The surface this binder covers is an exposed strand of its target, along with a neighboring patch of hydrophobic side chains and a short, charged loop. The target is a SPOR domain-containing protein from a Peptococcaceae bacterium, possibly just one domain of it, and the binder is a 73-residue miniprotein.

Target sequence: MADWINGPCFYVSCVDGDKFVLLAGPFRTHQEALDLVDKAAKLACKLDRKAAFYSFGTVKMADGHKQGILNKYLGV

Starting binder: DSEIEFDFLLRTLSRQARKRITAEARRLKRKYSKSGSLRIRREGDTAVVVITESALRRIGISGLMSIILLALQ

Backbone model:
Amino acid sequence: MADWINGPCFYVSCVDGDKFVLLAGPFRTHQEALDLVDKAAKLACKLDRKAAFYSFGTVKMADGHKQGILNKYLGV
Amino acid sequence: DSEIEFDFLLRTLSRQARKRITAEARRLKRKYSKSGSLRIRREGDTAVVVITESALRRIGISGLMSIILLALQ
């Protein structure tokens, strides 16, 4: 499970229509987030068929006080 | 005003390529690029987008996606 981070951090993200959503994180390195993008995207598609039409990637945020919504399912 | 940096996978951006690029998207891209609030580049399999929180609030995520598609064509 990813812990709270005070300072710059990375998440797996997607854009779901007109909202961006934090799927997994926070992570201290970009590579940690990158390594999970495909797994998070596949899981998102299983949970929501419309996710096949979303844009996935990573995002660098100024802090990591929010938890990714799929953290429990991804084991982070 | 914090910056947010997105790395969008190009292969998933294609699902949004049907959005019509408009004069508004061109105007917004010019305005916020000129002020330094929006930067877009391609790096390998991703689109790297750096935008300030205030610019994102004004443009909206849907508007940003239109601008990204314009910048990458």

In the starting design, the binder's first strand pairs with the target's through backbone hydrogen bonds to Phe56, Thr58 and Lys60. Its first helix lies by the target's Phe53 and Ser55, and its fourth reaches the target's Val15 and Phe20.

All structures and binding outcomes here are computed, not measured. Each trial alters the best design so far, called the baseline, and is compared with it.

## Trial 1: Position 16

The p.Gln16Tyr variant is predicted to bind the target far better. In the binder's first helix, Gln16 hydrogen-bonds to the target's Ser55, whereas tyrosine only grazes the target's Phe53. The binder also loses Asp7's hydrogen bond to the target's His30 and Leu9's packing against the target's Val37. These contacts do not explain so large a gain. Tyr16 joins the baseline.

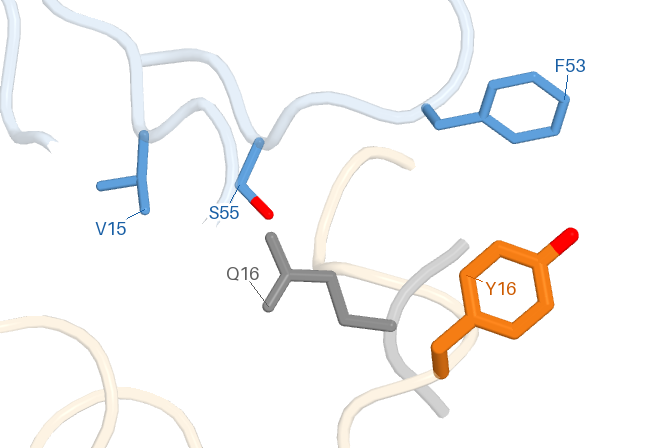
The p.Gln16Tyr change, with the old side chain in gray, the new in orange, and target residues Val15, Phe53 and Ser55 in blue. Here and below, any dashes link polar atoms that lie close in one sampled model; the text counts only contacts that most of the models share.

## Trial 2: Position 9

The p.Leu9Pro change is expected to leave the binder much less able to bind. Leu9, in the binder's first strand, packs against the target's Phe56 and shares a backbone hydrogen bond with it. With proline, no reliable bound arrangement emerges. Proline has no backbone NH to donate and restricts the chain's shape, which may be costly in this sequence context. Leu9 stays.

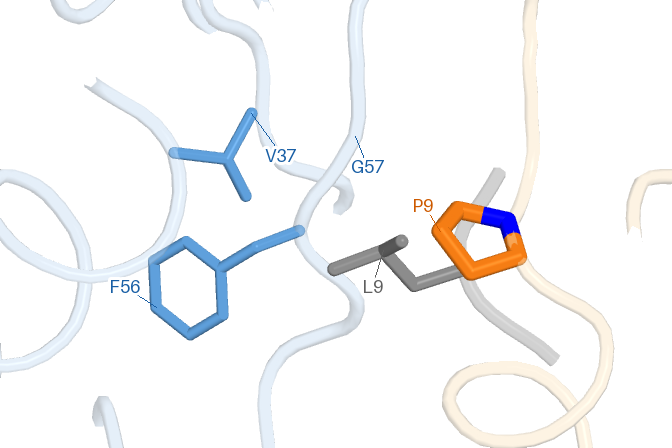
The p.Leu9Pro change with target Val37, Phe56 and Gly57.

## Trial 3: Position 2

Carrying p.Ser2Thr, the design is predicted to be a far weaker binder than the baseline. Ser2 lies in a loop at the binder's start and just brushes the target's Ala62. Threonine adds only a methyl group, yet the complex can no longer be modelled with confidence. Such a light contact cannot account for that, and the change is dropped.

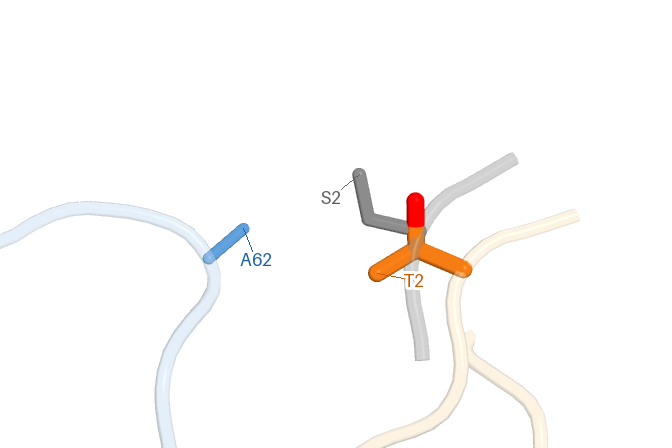
The p.Ser2Thr change with target Ala62.

## Trial 4: Position 7

Relative to the baseline, p.Asp7Ser is computed to disfavor complex formation. Both residues keep the binder strand's backbone hydrogen bond to the target's Thr58, and the binder's Tyr16 even gains a hydrogen bond to the backbone of the target's Gly17. The contacts show no clear cause, though the smaller serine may cover less of the target. Asp7 is retained.

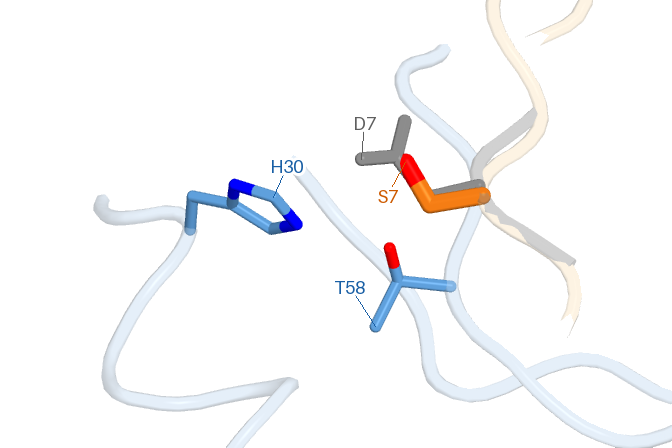
The p.Asp7Ser change with target His30 and Thr58.

## Trial 5: Position 7 again

For p.Asp7Phe, the predicted verdict is an improved binder. The backbone hydrogen bond to the target's Thr58 persists, and the new ring packs against the target's His30 and Thr58, where aspartate's side chain has no steady partner. Serine, aspartate and phenylalanine rank in order of size, suggesting that this spot rewards a side chain able to reach and cover that surface. Phe7 enters the baseline.

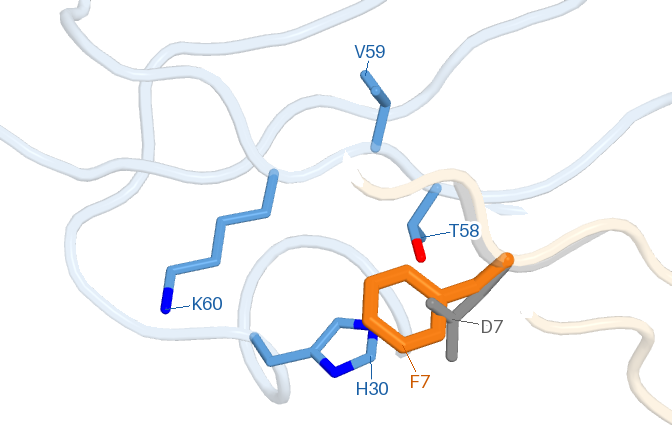
The p.Asp7Phe change with target His30, Thr58, Val59 and Lys60.

## Trial 6: Positions 6 and 9

The p.Phe6Tyr + p.Leu9Arg variant binds far worse in the prediction. In the binder's strand, Tyr6 rests against the target's Phe20 and Val59 just as phenylalanine does, but Arg9 gives up both the packing and the backbone bond with the target's Phe56. Nearby, the binder's Thr12 also loses Phe56, and its Arg11 loses a salt bridge to the target's Asp38.

A long, charged side chain may fit poorly against Phe56, but tyrosine's hydroxyl could also be unwelcome in its hydrophobic surroundings. Neither change is tested alone, and neither is kept.

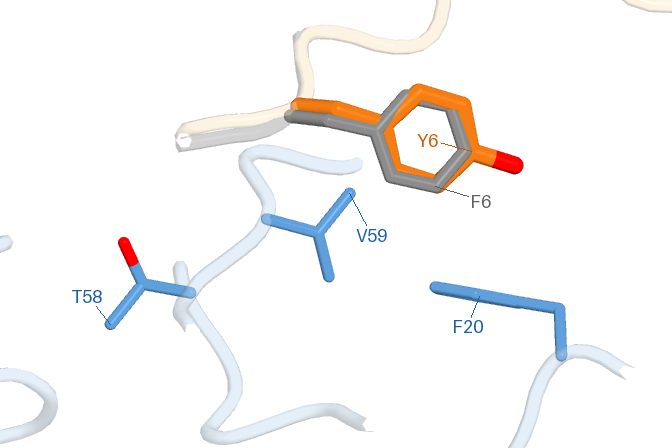
The p.Phe6Tyr change with target Phe20, Thr58 and Val59.

## Trial 7: Positions 15 and 65

Together, p.Arg15His + p.Met65Arg are expected to make the binder less able to bind. Neither arginine nor histidine at binder position 15 has a steady partner here. In the fourth helix, Arg65 preserves methionine's packing against the target's Val15 and adds a hydrogen bond to the target's Gly17 backbone.

Elsewhere the interface shifts. The binder's Leu9 trades the target's Phe56 for Val37 and Gly57, its Ile4 leaves the target's Met61, and its Thr12 loses a backbone hydrogen bond to the target's Ser55. These losses may outweigh the gains, though neither change can be singled out. The baseline stands.

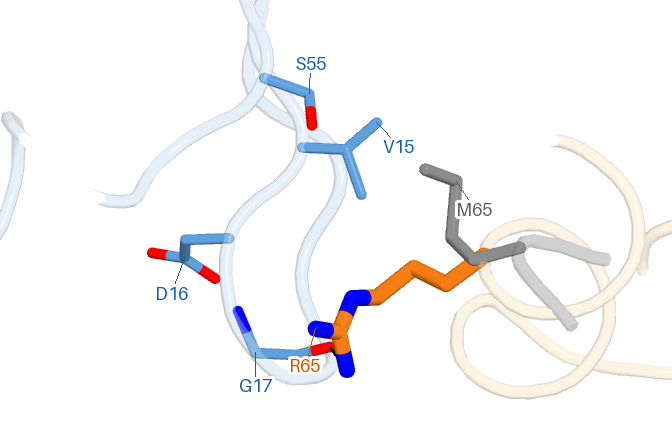
The p.Met65Arg change with target Val15, Asp16, Gly17 and Ser55.

## Trial 8: Positions 9 and 12

With p.Leu9Pro + p.Thr12Asp, the design is predicted to be a stronger binder than the baseline. The binder's Pro9 lacks leucine's backbone hydrogen bond to the target's Phe56 but still packs against that residue. In the first helix, Thr12 contacts the target's Ser55 and Phe56, while Asp12 engages only Ser55, through packing and a hydrogen bond. A carboxylate is a good acceptor for a serine hydroxyl.

The binder's Arg15 gains a hydrogen bond to the target's Tyr54 backbone. Meanwhile, its Arg11 loses the salt bridge to the target's Asp38, and its Ile61 and Met65 come away from the target's Val15.

Proline fares badly in trial 2, but here it has both Asp12 and Phe7 for company, so its effect seems to depend on context. The gain belongs to the pair, and both changes are carried forward.

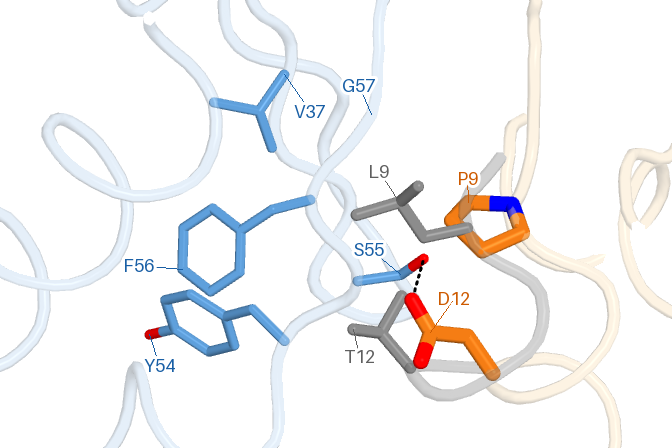
The p.Leu9Pro + p.Thr12Asp changes with target Val37, Tyr54, Ser55, Phe56 and Gly57.

## Trial 9: Positions 9 and 62

Against the new baseline, p.Pro9Ile + p.Ser62Thr is modelled to disfavor complex formation. The binder's Ile9 only skims the target's Phe56, where proline packs, and its Asp12 loses the hydrogen bond to the target's Ser55. At position 62, in the fourth helix, serine and threonine both lightly touch the target's Gly17 and Asp18. Proline may help position Asp12, although a cost from Thr62 cannot be excluded. Both changes are set aside.

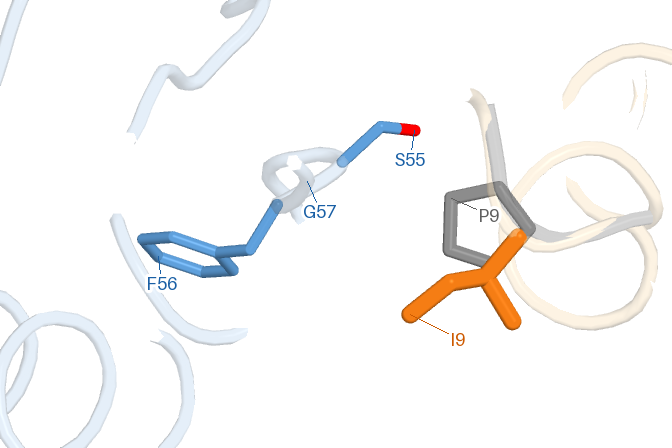
The p.Pro9Ile change with target Ser55, Phe56 and Gly57.

## Trial 10: Positions 34 and 53

For p.Lys34Arg + p.Glu53Ala, the computed verdict is an equivalent binder. These positions, in the binder's second and third helices, have no steady target contact before or after. That probably explains why even removing a negative charge matters little. The baseline is unchanged.

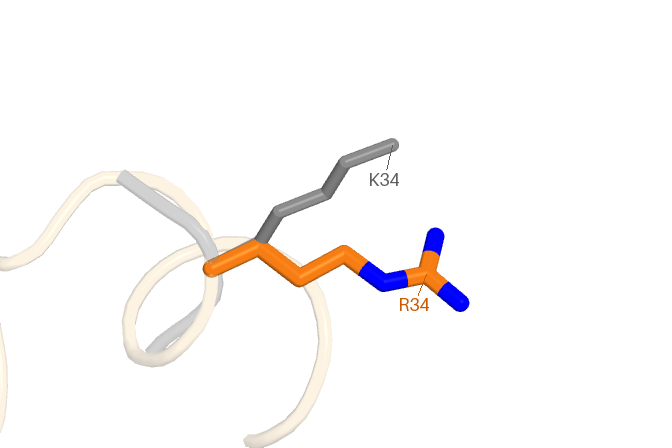
The p.Lys34Arg change, with no target residue near enough to draw.

## Trial 11: Position 23

The p.Ala23Ser variant is predicted to bind about as well. Neither side chain holds a contact with the target from this site in the binder's second helix, so the added hydroxyl apparently has nothing to offer the interface. Ala23 remains.

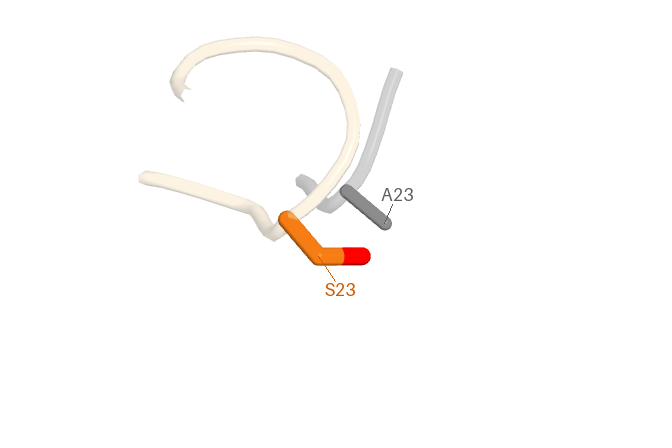
The p.Ala23Ser change, with no target residue close enough to show.

## Trial 12: Position 61

The p.Ile61Met change is expected to leave the binder just as able to bind. From the binder's fourth helix, Ile61 packs against the target's Asp18, Lys19 and Phe20. The longer, more flexible methionine does the same and also reaches the target's Val15. Either hydrophobic side chain seems adequate, and the extra contact brings no clear benefit. Ile61 stays.

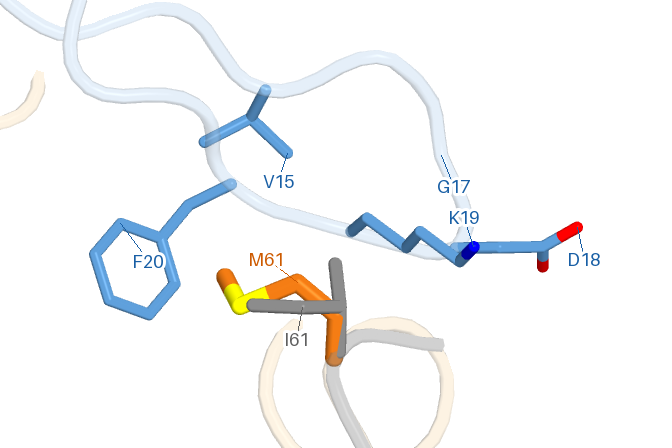
The p.Ile61Met change with target Val15, Gly17, Asp18, Lys19 and Phe20.

## Trial 13: Position 66

Carrying p.Ser66Ala, the design is predicted to bind no differently from the baseline. Alanine generally suits a helix better than serine, but neither makes a lasting target contact from this part of the binder's fourth helix. The change is not adopted.

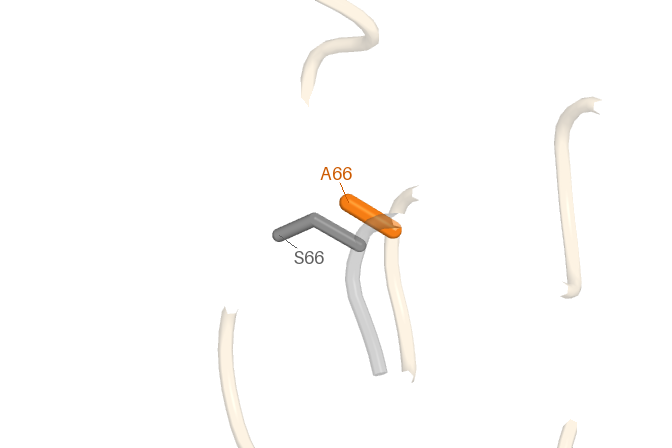
The p.Ser66Ala change, with no target residue within drawing range.

## Trial 14: Position 63

Relative to the baseline, p.Gly63Arg leaves computed complex formation essentially unaffected. It adds considerable bulk and a positive charge to the binder's fourth helix, but arginine, like glycine, finds no steady partner on the target. Gly63 is kept.

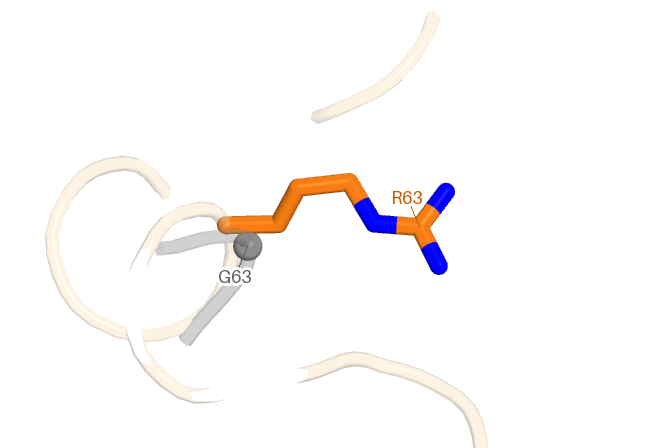
The p.Gly63Arg change, with no target residue near enough to include.

## Trial 15: Position 10

The predicted verdict on p.Leu10Ile is an equivalent binder. Neither isomer, in the binder's first helix, keeps contact with the target. A backbone hydrogen bond appears between the binder's Ser62 and the target's Gly17, without evident benefit. Leu10 remains.

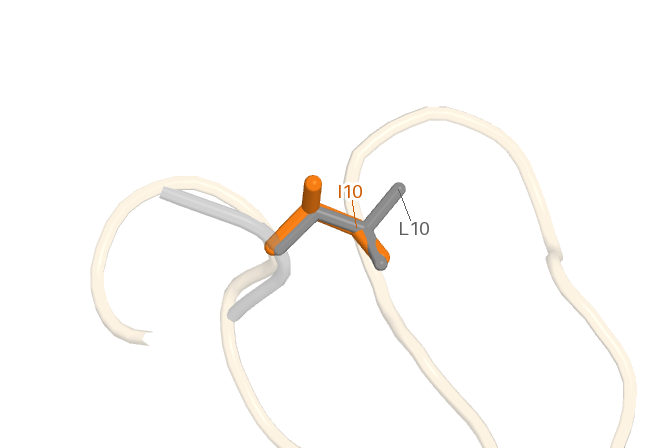
The p.Leu10Ile change, with no target residue close enough to draw.

## Trial 16: Positions 61 and 63

The p.Ile61Met + p.Gly63Arg variant binds about as well in the prediction. The binder's Met61 again adds the target's Val15 to isoleucine's contacts, Arg63 has no steady partner, and Ser62 gains the backbone bond to the target's Gly17. These changes are neutral together as well as separately, so the baseline holds.

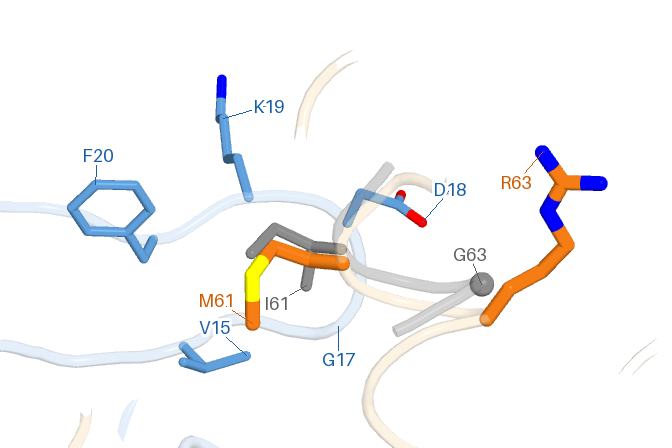
The p.Ile61Met + p.Gly63Arg changes with target Val15, Gly17, Asp18, Lys19 and Phe20.

## Trial 17: Positions 3 and 61

The p.Glu3Pro + p.Ile61Met pair is expected to leave binding ability about the same. At the start of the binder's strand, Glu3 grazes the target's Lys60 and Ala62, and proline also brushes the target's Met61. The binder's own Met61 once more reaches the target's Val15. Proline is probably tolerated because position 3 lies outside the backbone pairing. Neither change is retained.

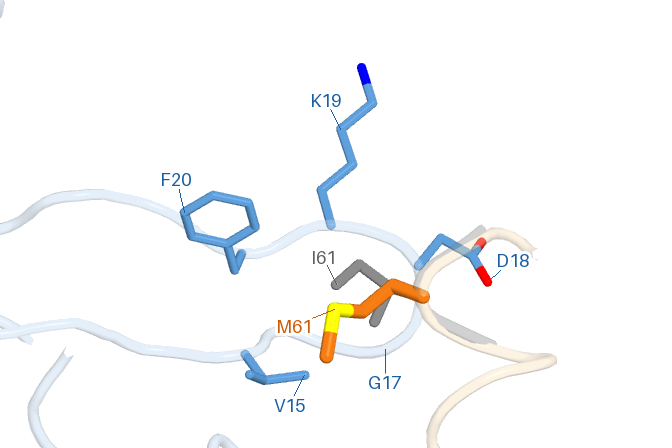
The p.Ile61Met change with target Val15, Gly17, Asp18, Lys19 and Phe20.

## What this target wants

The best design comes from trial 8 and carries p.Asp7Phe + p.Leu9Pro + p.Thr12Asp + p.Gln16Tyr. It is predicted to bind far better than the starting design, with a confidently modelled interface.

Final binder: DSEIEFFFPLRDLSRYARKRITAEARRLKRKYSKSGSLRIRREGDTAVVVITESALRRIGISGLMSIILLALQ

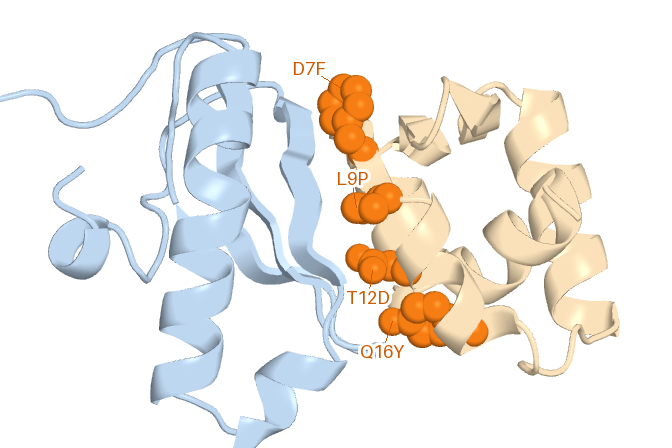
The final complex, with the target in pale blue, the binder in pale orange, and side chains that differ from the start as orange spheres.

The predictions favor a binder strand that pairs with the target's backbone, position 5 to Lys60 and position 7 to Thr58. Hydrophobic side chains line it: Ile4 on the target's Met61, Phe6 on its Phe20 and Val59, and Phe8 on its Val15. At position 7, an aromatic ring covering the target's His30 and Thr58 is preferred to a small polar group.

Where the strand ends, the predictions favor Pro9 and Asp12 together, against the target's Phe56 and Ser55 respectively, with Arg15 bonding to the target's Tyr54 backbone. Tyrosine is strongly preferred to glutamine at binder position 16, for reasons the contacts leave open. At position 61, either isoleucine or methionine serves against the target's Asp18, Lys19 and Phe20.

The predictions argue against Thr2, Ser7, and Pro9 without its accompanying changes. They also disfavor the pairs Tyr6 with Arg9, His15 with Arg65, and Ile9 with Thr62. The changes tried at binder positions 10, 23, 34, 53, 63 and 66, none of which holds a steady target contact, offer no clear predicted gain.